User: Which surface of the target does this binder cover?

Model: The target is a DUF4326 domain-containing protein from unclassified Caudoviricetes. The 73-residue minibinder lays two helices and their connecting loop over a target helix and the loops beside it. Every structure and binding outcome here comes from computation, with nothing measured experimentally.

User: Here is the target: MVTKVVNMHKDRHFDIDITRNGMYGNPFILGKDGDRVNVINKFRDWIKGISCQEVEPIRRRSIVESLPSMKDKVLGCVCAPNPCHGDVYVDFIEGVEEIIC

And the starting binder, our current lead: NPRNSPAFKRKQRELTMILFRIYAILKGRIRLYRELVLGVPPPGDDYESDEEFALRYLIEAILAILLDRIAQQ

True or false: the binder mutant p.Arg56Tyr is predicted to bind less tightly than the current lead.

Model: True, far less tightly. Arg56, on the binder's second helix, forms a salt bridge with target Glu56, despite lying near target Arg20 and Arg59. Tyrosine removes that charge and adds a rigid ring that may fit poorly, though the mutant has no reliable placement to confirm this.

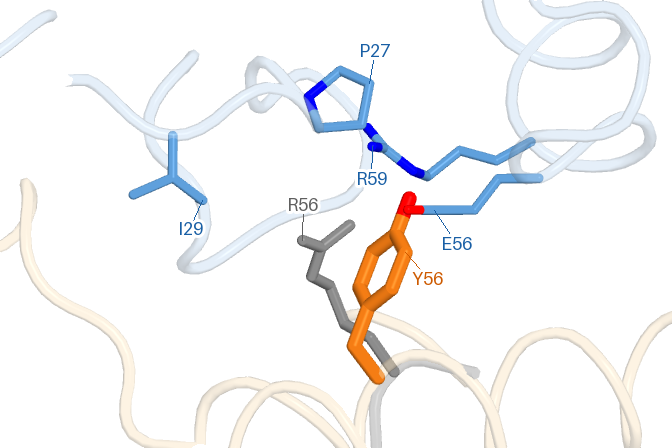
Binder p.Arg56Tyr overlaid on the earlier pose, with the old side chain gray, the new one orange, and target Pro27, Ile29, Glu56 and Arg59 blue. These views use one predicted model apiece and draw its polar contacts as dashes; the text goes by what most predictions agree on, which may be fewer bonds.

User: Would p.Met17Arg with p.Leu67Trp be a step backward?

Model: Yes, predicted binding worsens greatly. On the binder's first helix, arginine rests against target Met23 as methionine does, but puts a charge beside a nonpolar group. On the second, tryptophan loses leucine's contact with target Ile58. Binder Phe20 gains contact with target Gly22, evidently too little to compensate. Either mutation could be responsible.

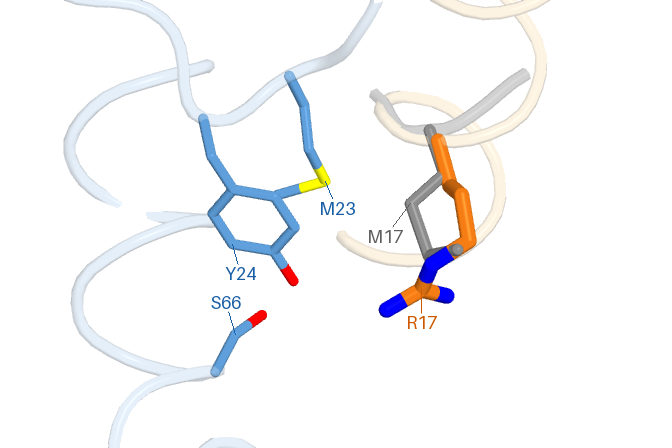
Binder p.Met17Arg with target Met23, Tyr24 and Ser66.

User: Would p.Arg13His with p.Arg56Glu be expected to raise or lower binding?

Model: Neither; it likely stays about the same. Binder residue 13, on the first helix, shifts from target Ser66 to Met23. The new glutamate sits against the like-charged target Glu56 but pairs with target Arg59. Binder Glu48 also trades packing against target Ile29 for a salt bridge with target Arg20.

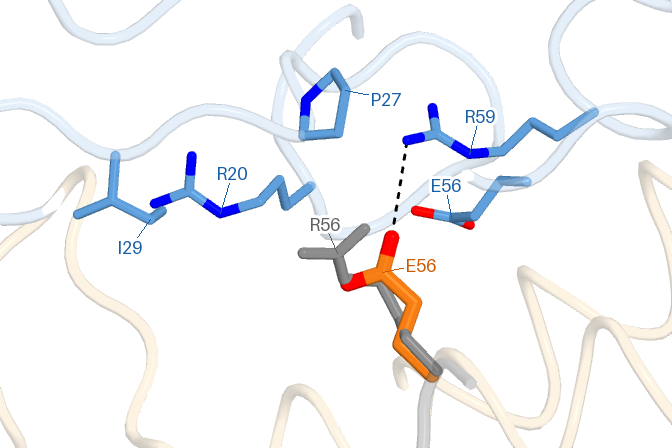
Binder p.Arg56Glu in the double mutant, with target Arg20, Glu56 and Arg59.

User: True or false: p.Arg56Glu alone weakens predicted binding.

Model: False; modelled binding is roughly equal. Glutamate gives up the bridge to target Glu56 and forms bridges to target Arg20 and Arg59. This patch carries both charges, so either sign probably meets a mix of attraction and repulsion. The similar outcomes also suggest that p.Arg13His matters little.

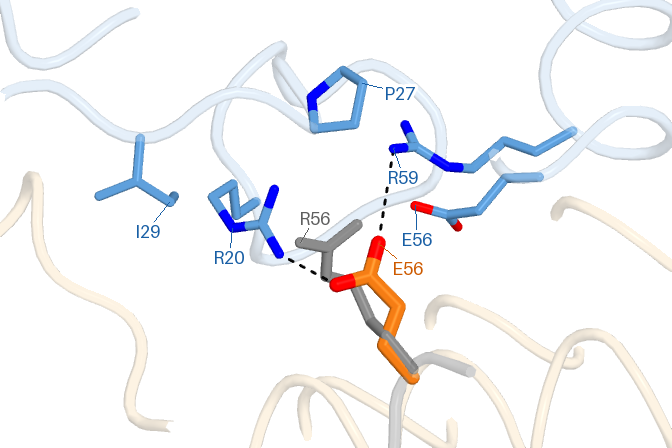
Binder p.Arg56Glu with target Arg20, Ile29, Glu56 and Arg59.

User: Would p.Leu63Asp set the binder back?

Model: Yes, predicted binding falls sharply. Leu63, on the binder's second helix, lies against target Ile58, while the mutant cannot be placed with confidence. Aspartate probably removes that hydrophobic contact and brings a charge that is costly to bury.

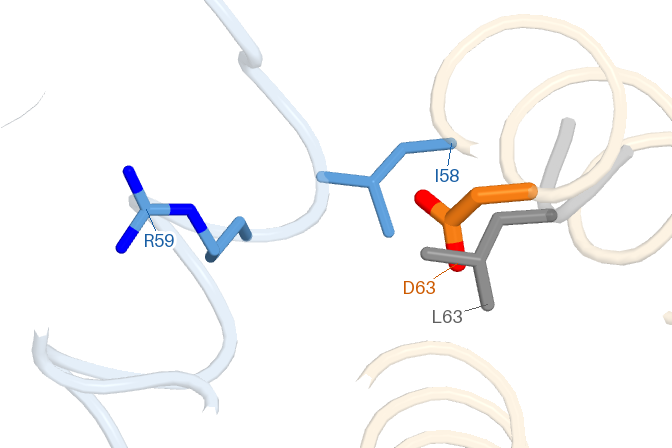
Binder p.Leu63Asp overlaid on the earlier pose, with target Ile58 and Arg59.

User: Relative to the current lead, should p.Ala24Gly raise or lower binding?

Model: Raise it, the prediction says, and this mutant becomes the current lead. Alanine on the binder's first helix sits against target Asn21, which glycine only grazes. Binder Phe20 gains contact with target Gly22, while binder Lys9 loses its salt bridge to target Glu65. Glycine usually destabilizes helices, but removing the methyl group may let this one settle closer to the target loop.

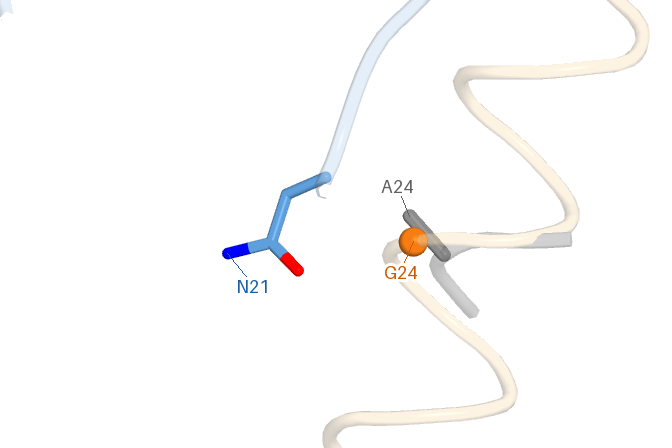
Binder p.Ala24Gly with target Asn21.

User: True or false: adding p.Asp50Glu and p.Glu60Tyr loosens predicted binding.

Model: False; it is predicted to stay about level. Both sit on the binder's second helix. Residue 50 loses its salt bridge to target Lys32. Tyrosine keeps Glu60's packing against target Glu56 and Ile58 and its hydrogen bond to the Ile58 backbone, but drops the one to the Arg59 backbone. Relief of repulsion from target Glu56 may offset the losses.

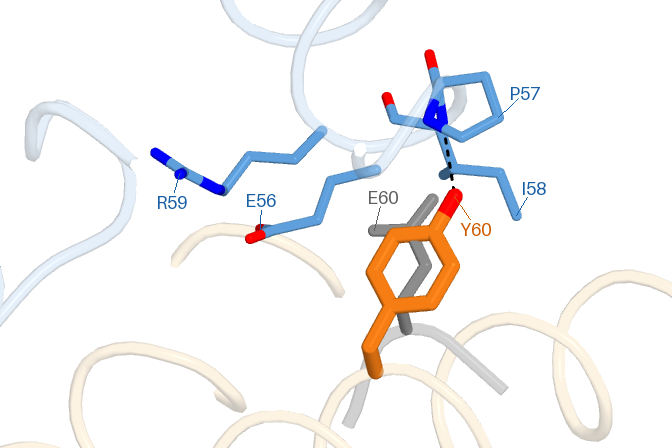
Binder p.Glu60Tyr with target Glu56, Pro57, Ile58 and Arg59.

User: Would p.Gln12Phe be a step backward?

Model: Yes, a large one in computed binding. Both side chains reach target Ile58 from the binder's first helix. Binder Arg13 loses contact with target Ser62, and binder Lys9 gains contact with target Glu65. These small shifts do not explain the size of the drop.

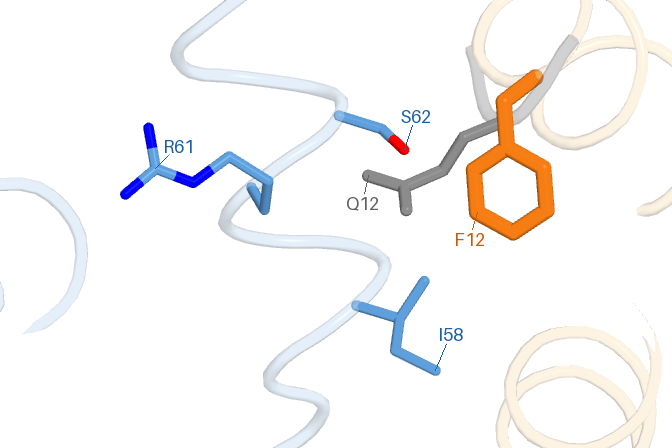
Binder p.Gln12Phe with target Ile58, Arg61 and Ser62.

User: Which way would p.Glu60Pro be expected to move binding?

Model: Down, and steeply, by prediction. Binder Glu60 hydrogen-bonds to the backbone of target Ile58 and Arg59, near the start of their helix. Proline cannot do that and probably distorts the binder's own helix. No dependable bound arrangement emerges.

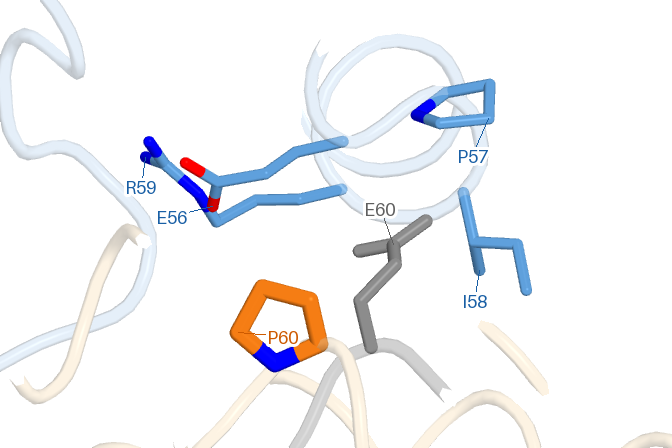
Binder p.Glu60Pro overlaid on the earlier pose, with target Glu56, Pro57, Ile58 and Arg59.

User: True or false: p.Lys9Arg with p.Tyr47Glu is predicted to bind less tightly than the current lead.

Model: False; it is predicted to bind more tightly, and both mutations join the current lead. On the binder's first helix, lysine only brushes target Glu65, whereas arginine forms a salt bridge with it and lies against target Arg61 despite their like charges. Binder loop residue 47 hardly meets target Arg20 in either form. Binder Arg13 and Asp46 gain bridges to target Glu65 and Arg20, respectively. Better charge pairing is a plausible cause, but neither mutation can be credited alone.

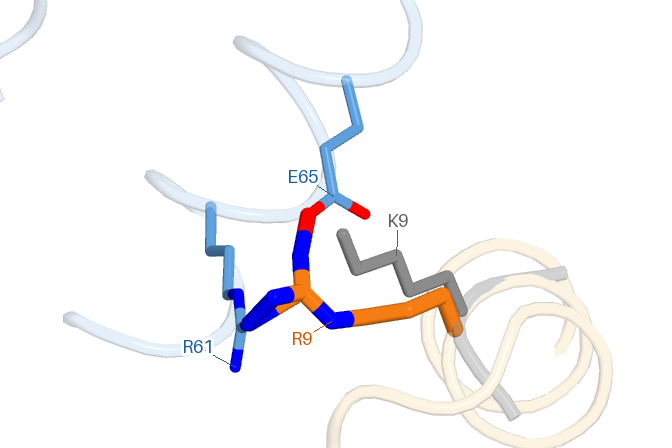
Binder p.Lys9Arg with target Arg61 and Glu65.

User: Would p.Tyr57Gln be a setback?

Model: No, a predicted step forward, and it enters the current lead. Tyrosine, on the binder's second helix, has no consistent target contact, while glutamine hydrogen-bonds to target Glu56. Binder Arg56 also gains a hydrogen bond to the backbone of target Pro27. The flexible amide seems better placed than the ring to reach the carboxylate.

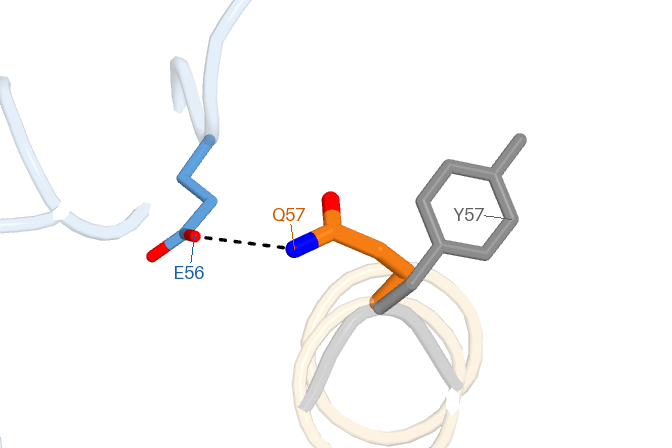
Binder p.Tyr57Gln with target Glu56.

User: Would p.Tyr23Gln with p.Lys27Arg raise or lower expected binding?

Model: Neither; the prediction hardly moves. On the binder's first helix, glutamine turns a glancing contact with target Arg20 into a hydrogen bond to its backbone. Arginine keeps lysine's hydrogen bond to target Asn21 but presses a positive charge against target Arg20. That may cancel the gains, which include a bridge from binder Asp46 to target Arg36.

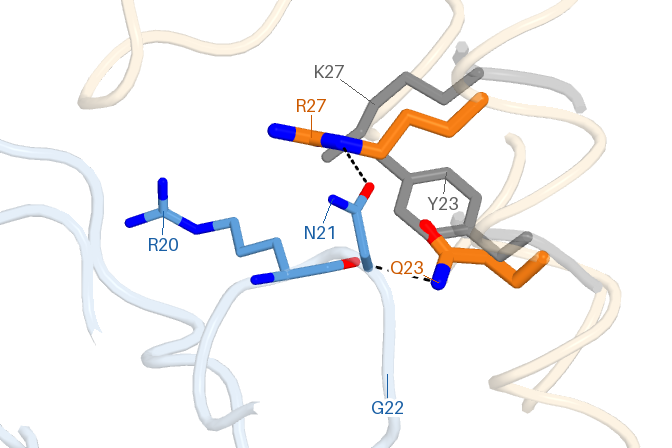
Binder p.Tyr23Gln and p.Lys27Arg with target Arg20, Asn21 and Gly22.

User: True or false: p.Arg21Gln with p.Arg56Phe weakens modelled binding.

Model: True, it is predicted to be far weaker, with no trustworthy placement. In the current lead, Arg21 on the first helix hydrogen-bonds to the backbone of target Asn21, and binder Arg56 engages target Pro27 and Glu56. The aromatic ring recalls p.Arg56Tyr, making position 56 a suspect, but the two effects cannot be separated.

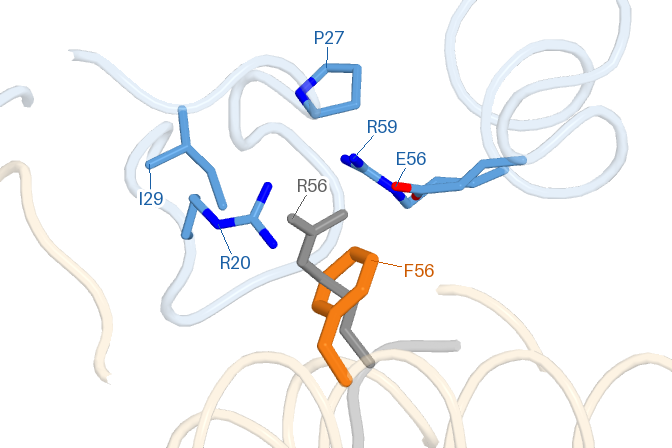
Binder p.Arg56Phe with target Arg20, Pro27, Glu56 and Arg59.

User: Would p.Asp46Asn be a step backward?

Model: No, the prediction is closer to standing still. This binder loop residue keeps its backbone hydrogen bond to target Arg20, and asparagine adds a side-chain bond there and contact with target Val78. The negative charge appears dispensable.

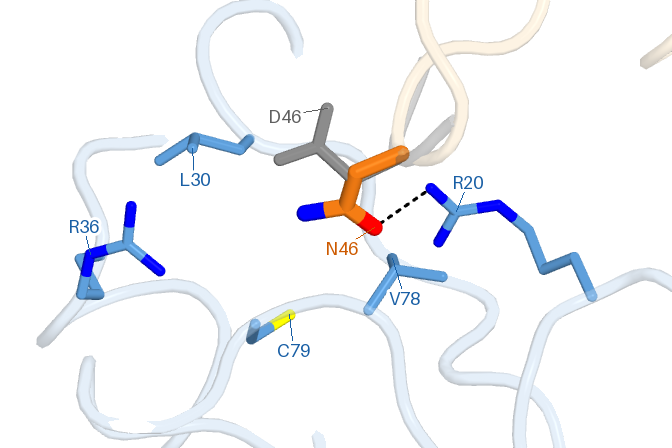
Binder p.Asp46Asn with target Arg20, Leu30, Arg36 and Val78.

User: Should p.Phe20Ala raise or lower predicted binding?

Model: Lower it, most likely. Phe20, on the binder's first helix, covers target Gly22, Met23 and Arg59, and alanine no longer reaches Arg59. Hydrogen bonds from binder Gln57 to target Glu56 and from binder Glu60 to the target Arg59 backbone also disappear, suggesting that the ring helps seat the neighboring helix.

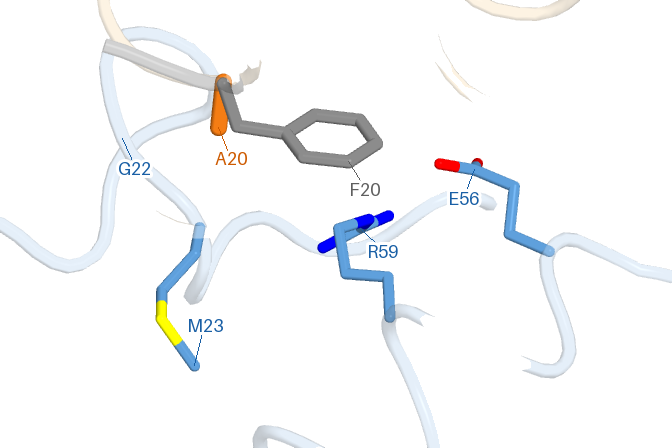
Binder p.Phe20Ala with target Gly22, Met23, Glu56 and Arg59.

User: True or false: p.Glu60Asn is expected to bind less tightly than the current lead.

Model: False; computed binding is similar. The shorter, neutral asparagine loses the bonds to the target backbone but hydrogen-bonds to target Glu56 instead of repelling it. Binder Gln57 loses its own bond to that residue, while binder Arg3 and Asn4 gain bonds to target Arg61. These exchanges seem to balance.

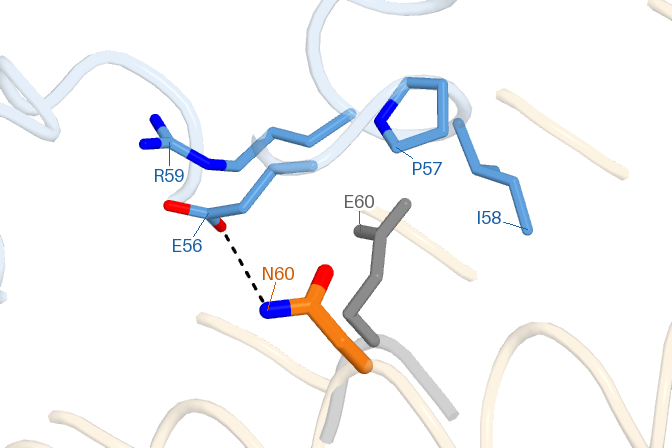
Binder p.Glu60Asn with target Glu56, Pro57, Ile58 and Arg59.

User: Would p.Phe20Glu with p.Gln57Tyr cost the binder ground?

Model: Yes, predicted binding worsens severely, and the bound position becomes uncertain. A charge replaces the ring lying over target Gly22, Met23 and Arg59, and the glutamine that bonds to target Glu56 reverts to the less favored tyrosine. Both plausibly contribute.

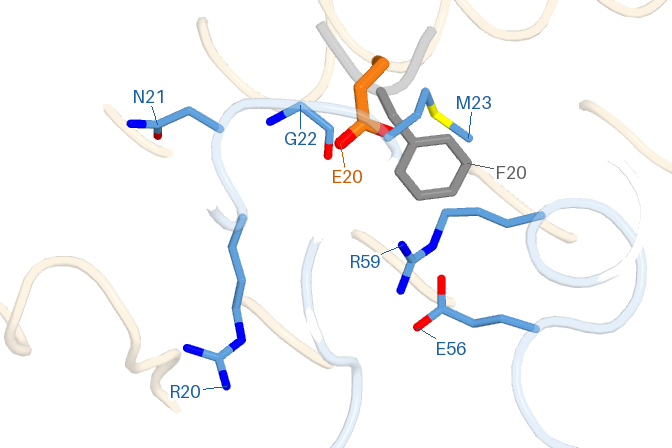
Binder p.Phe20Glu with target Gly22, Met23, Glu56 and Arg59.

User: Would p.Arg21His be expected to raise or lower binding?

Model: Neither; predicted binding is essentially unchanged. Histidine loses arginine's hydrogen bond to the backbone of target Asn21 and only skims target Asn21 and Gly22. That bond appears to add little, which strengthens the suspicion about p.Arg56Phe in the earlier pair.

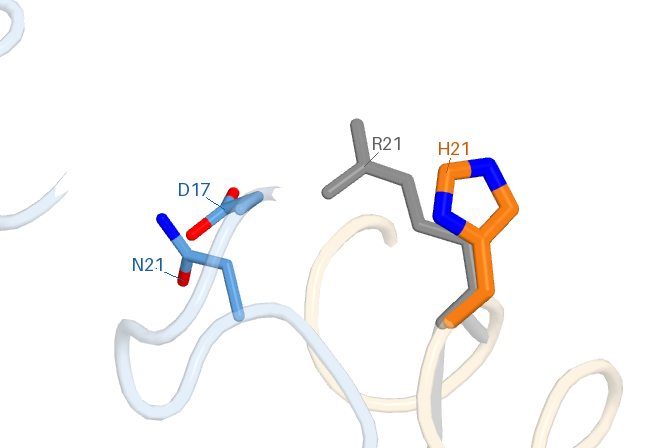
Binder p.Arg21His with target Asp17 and Asn21.

User: Which mutant ranks highest overall?

Model: The one carrying p.Lys9Arg, p.Ala24Gly, p.Tyr47Glu and p.Tyr57Gln. It is predicted to bind far better than the start, with a confidently modelled interface.

Its sequence is: NPRNSPAFRRKQRELTMILFRIYGILKGRIRLYRELVLGVPPPGDDEESDEEFALRQLIEAILAILLDRIAQQ

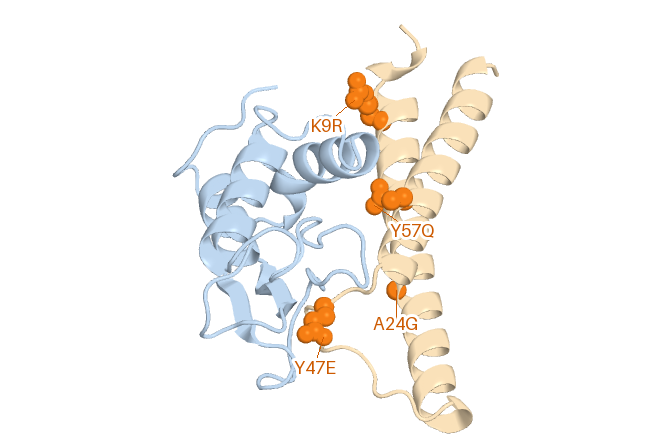
The whole final complex, with the target pale blue, the binder pale orange and side chains that differ from the start as orange spheres.

User: What does this target want from a binder?

Model: The predictions favor a nonpolar center: binder Phe20, Met17 and Thr16 around target Met23, and binder Leu63 and Leu67 against target Ile58. A large ring suits binder position 20, while glycine is preferred to alanine at 24.

Around that center they favor polar partners: binder Gln57 and Arg56 for target Glu56, and binder Arg9 and Arg13 near target Glu65, though Arg9 is supported only together with binder Glu47. Binder position 56 accepts arginine or glutamate, and position 60 accepts glutamate, asparagine or tyrosine, all able to hydrogen-bond. Binder positions 13, 21 and 46 also show some latitude.

On the binder, the predictions argue against aromatic rings at 12, 56 and 57, proline at 60, aspartate at 63, removing the ring at 20, and combining arginine at 17 with tryptophan at 67.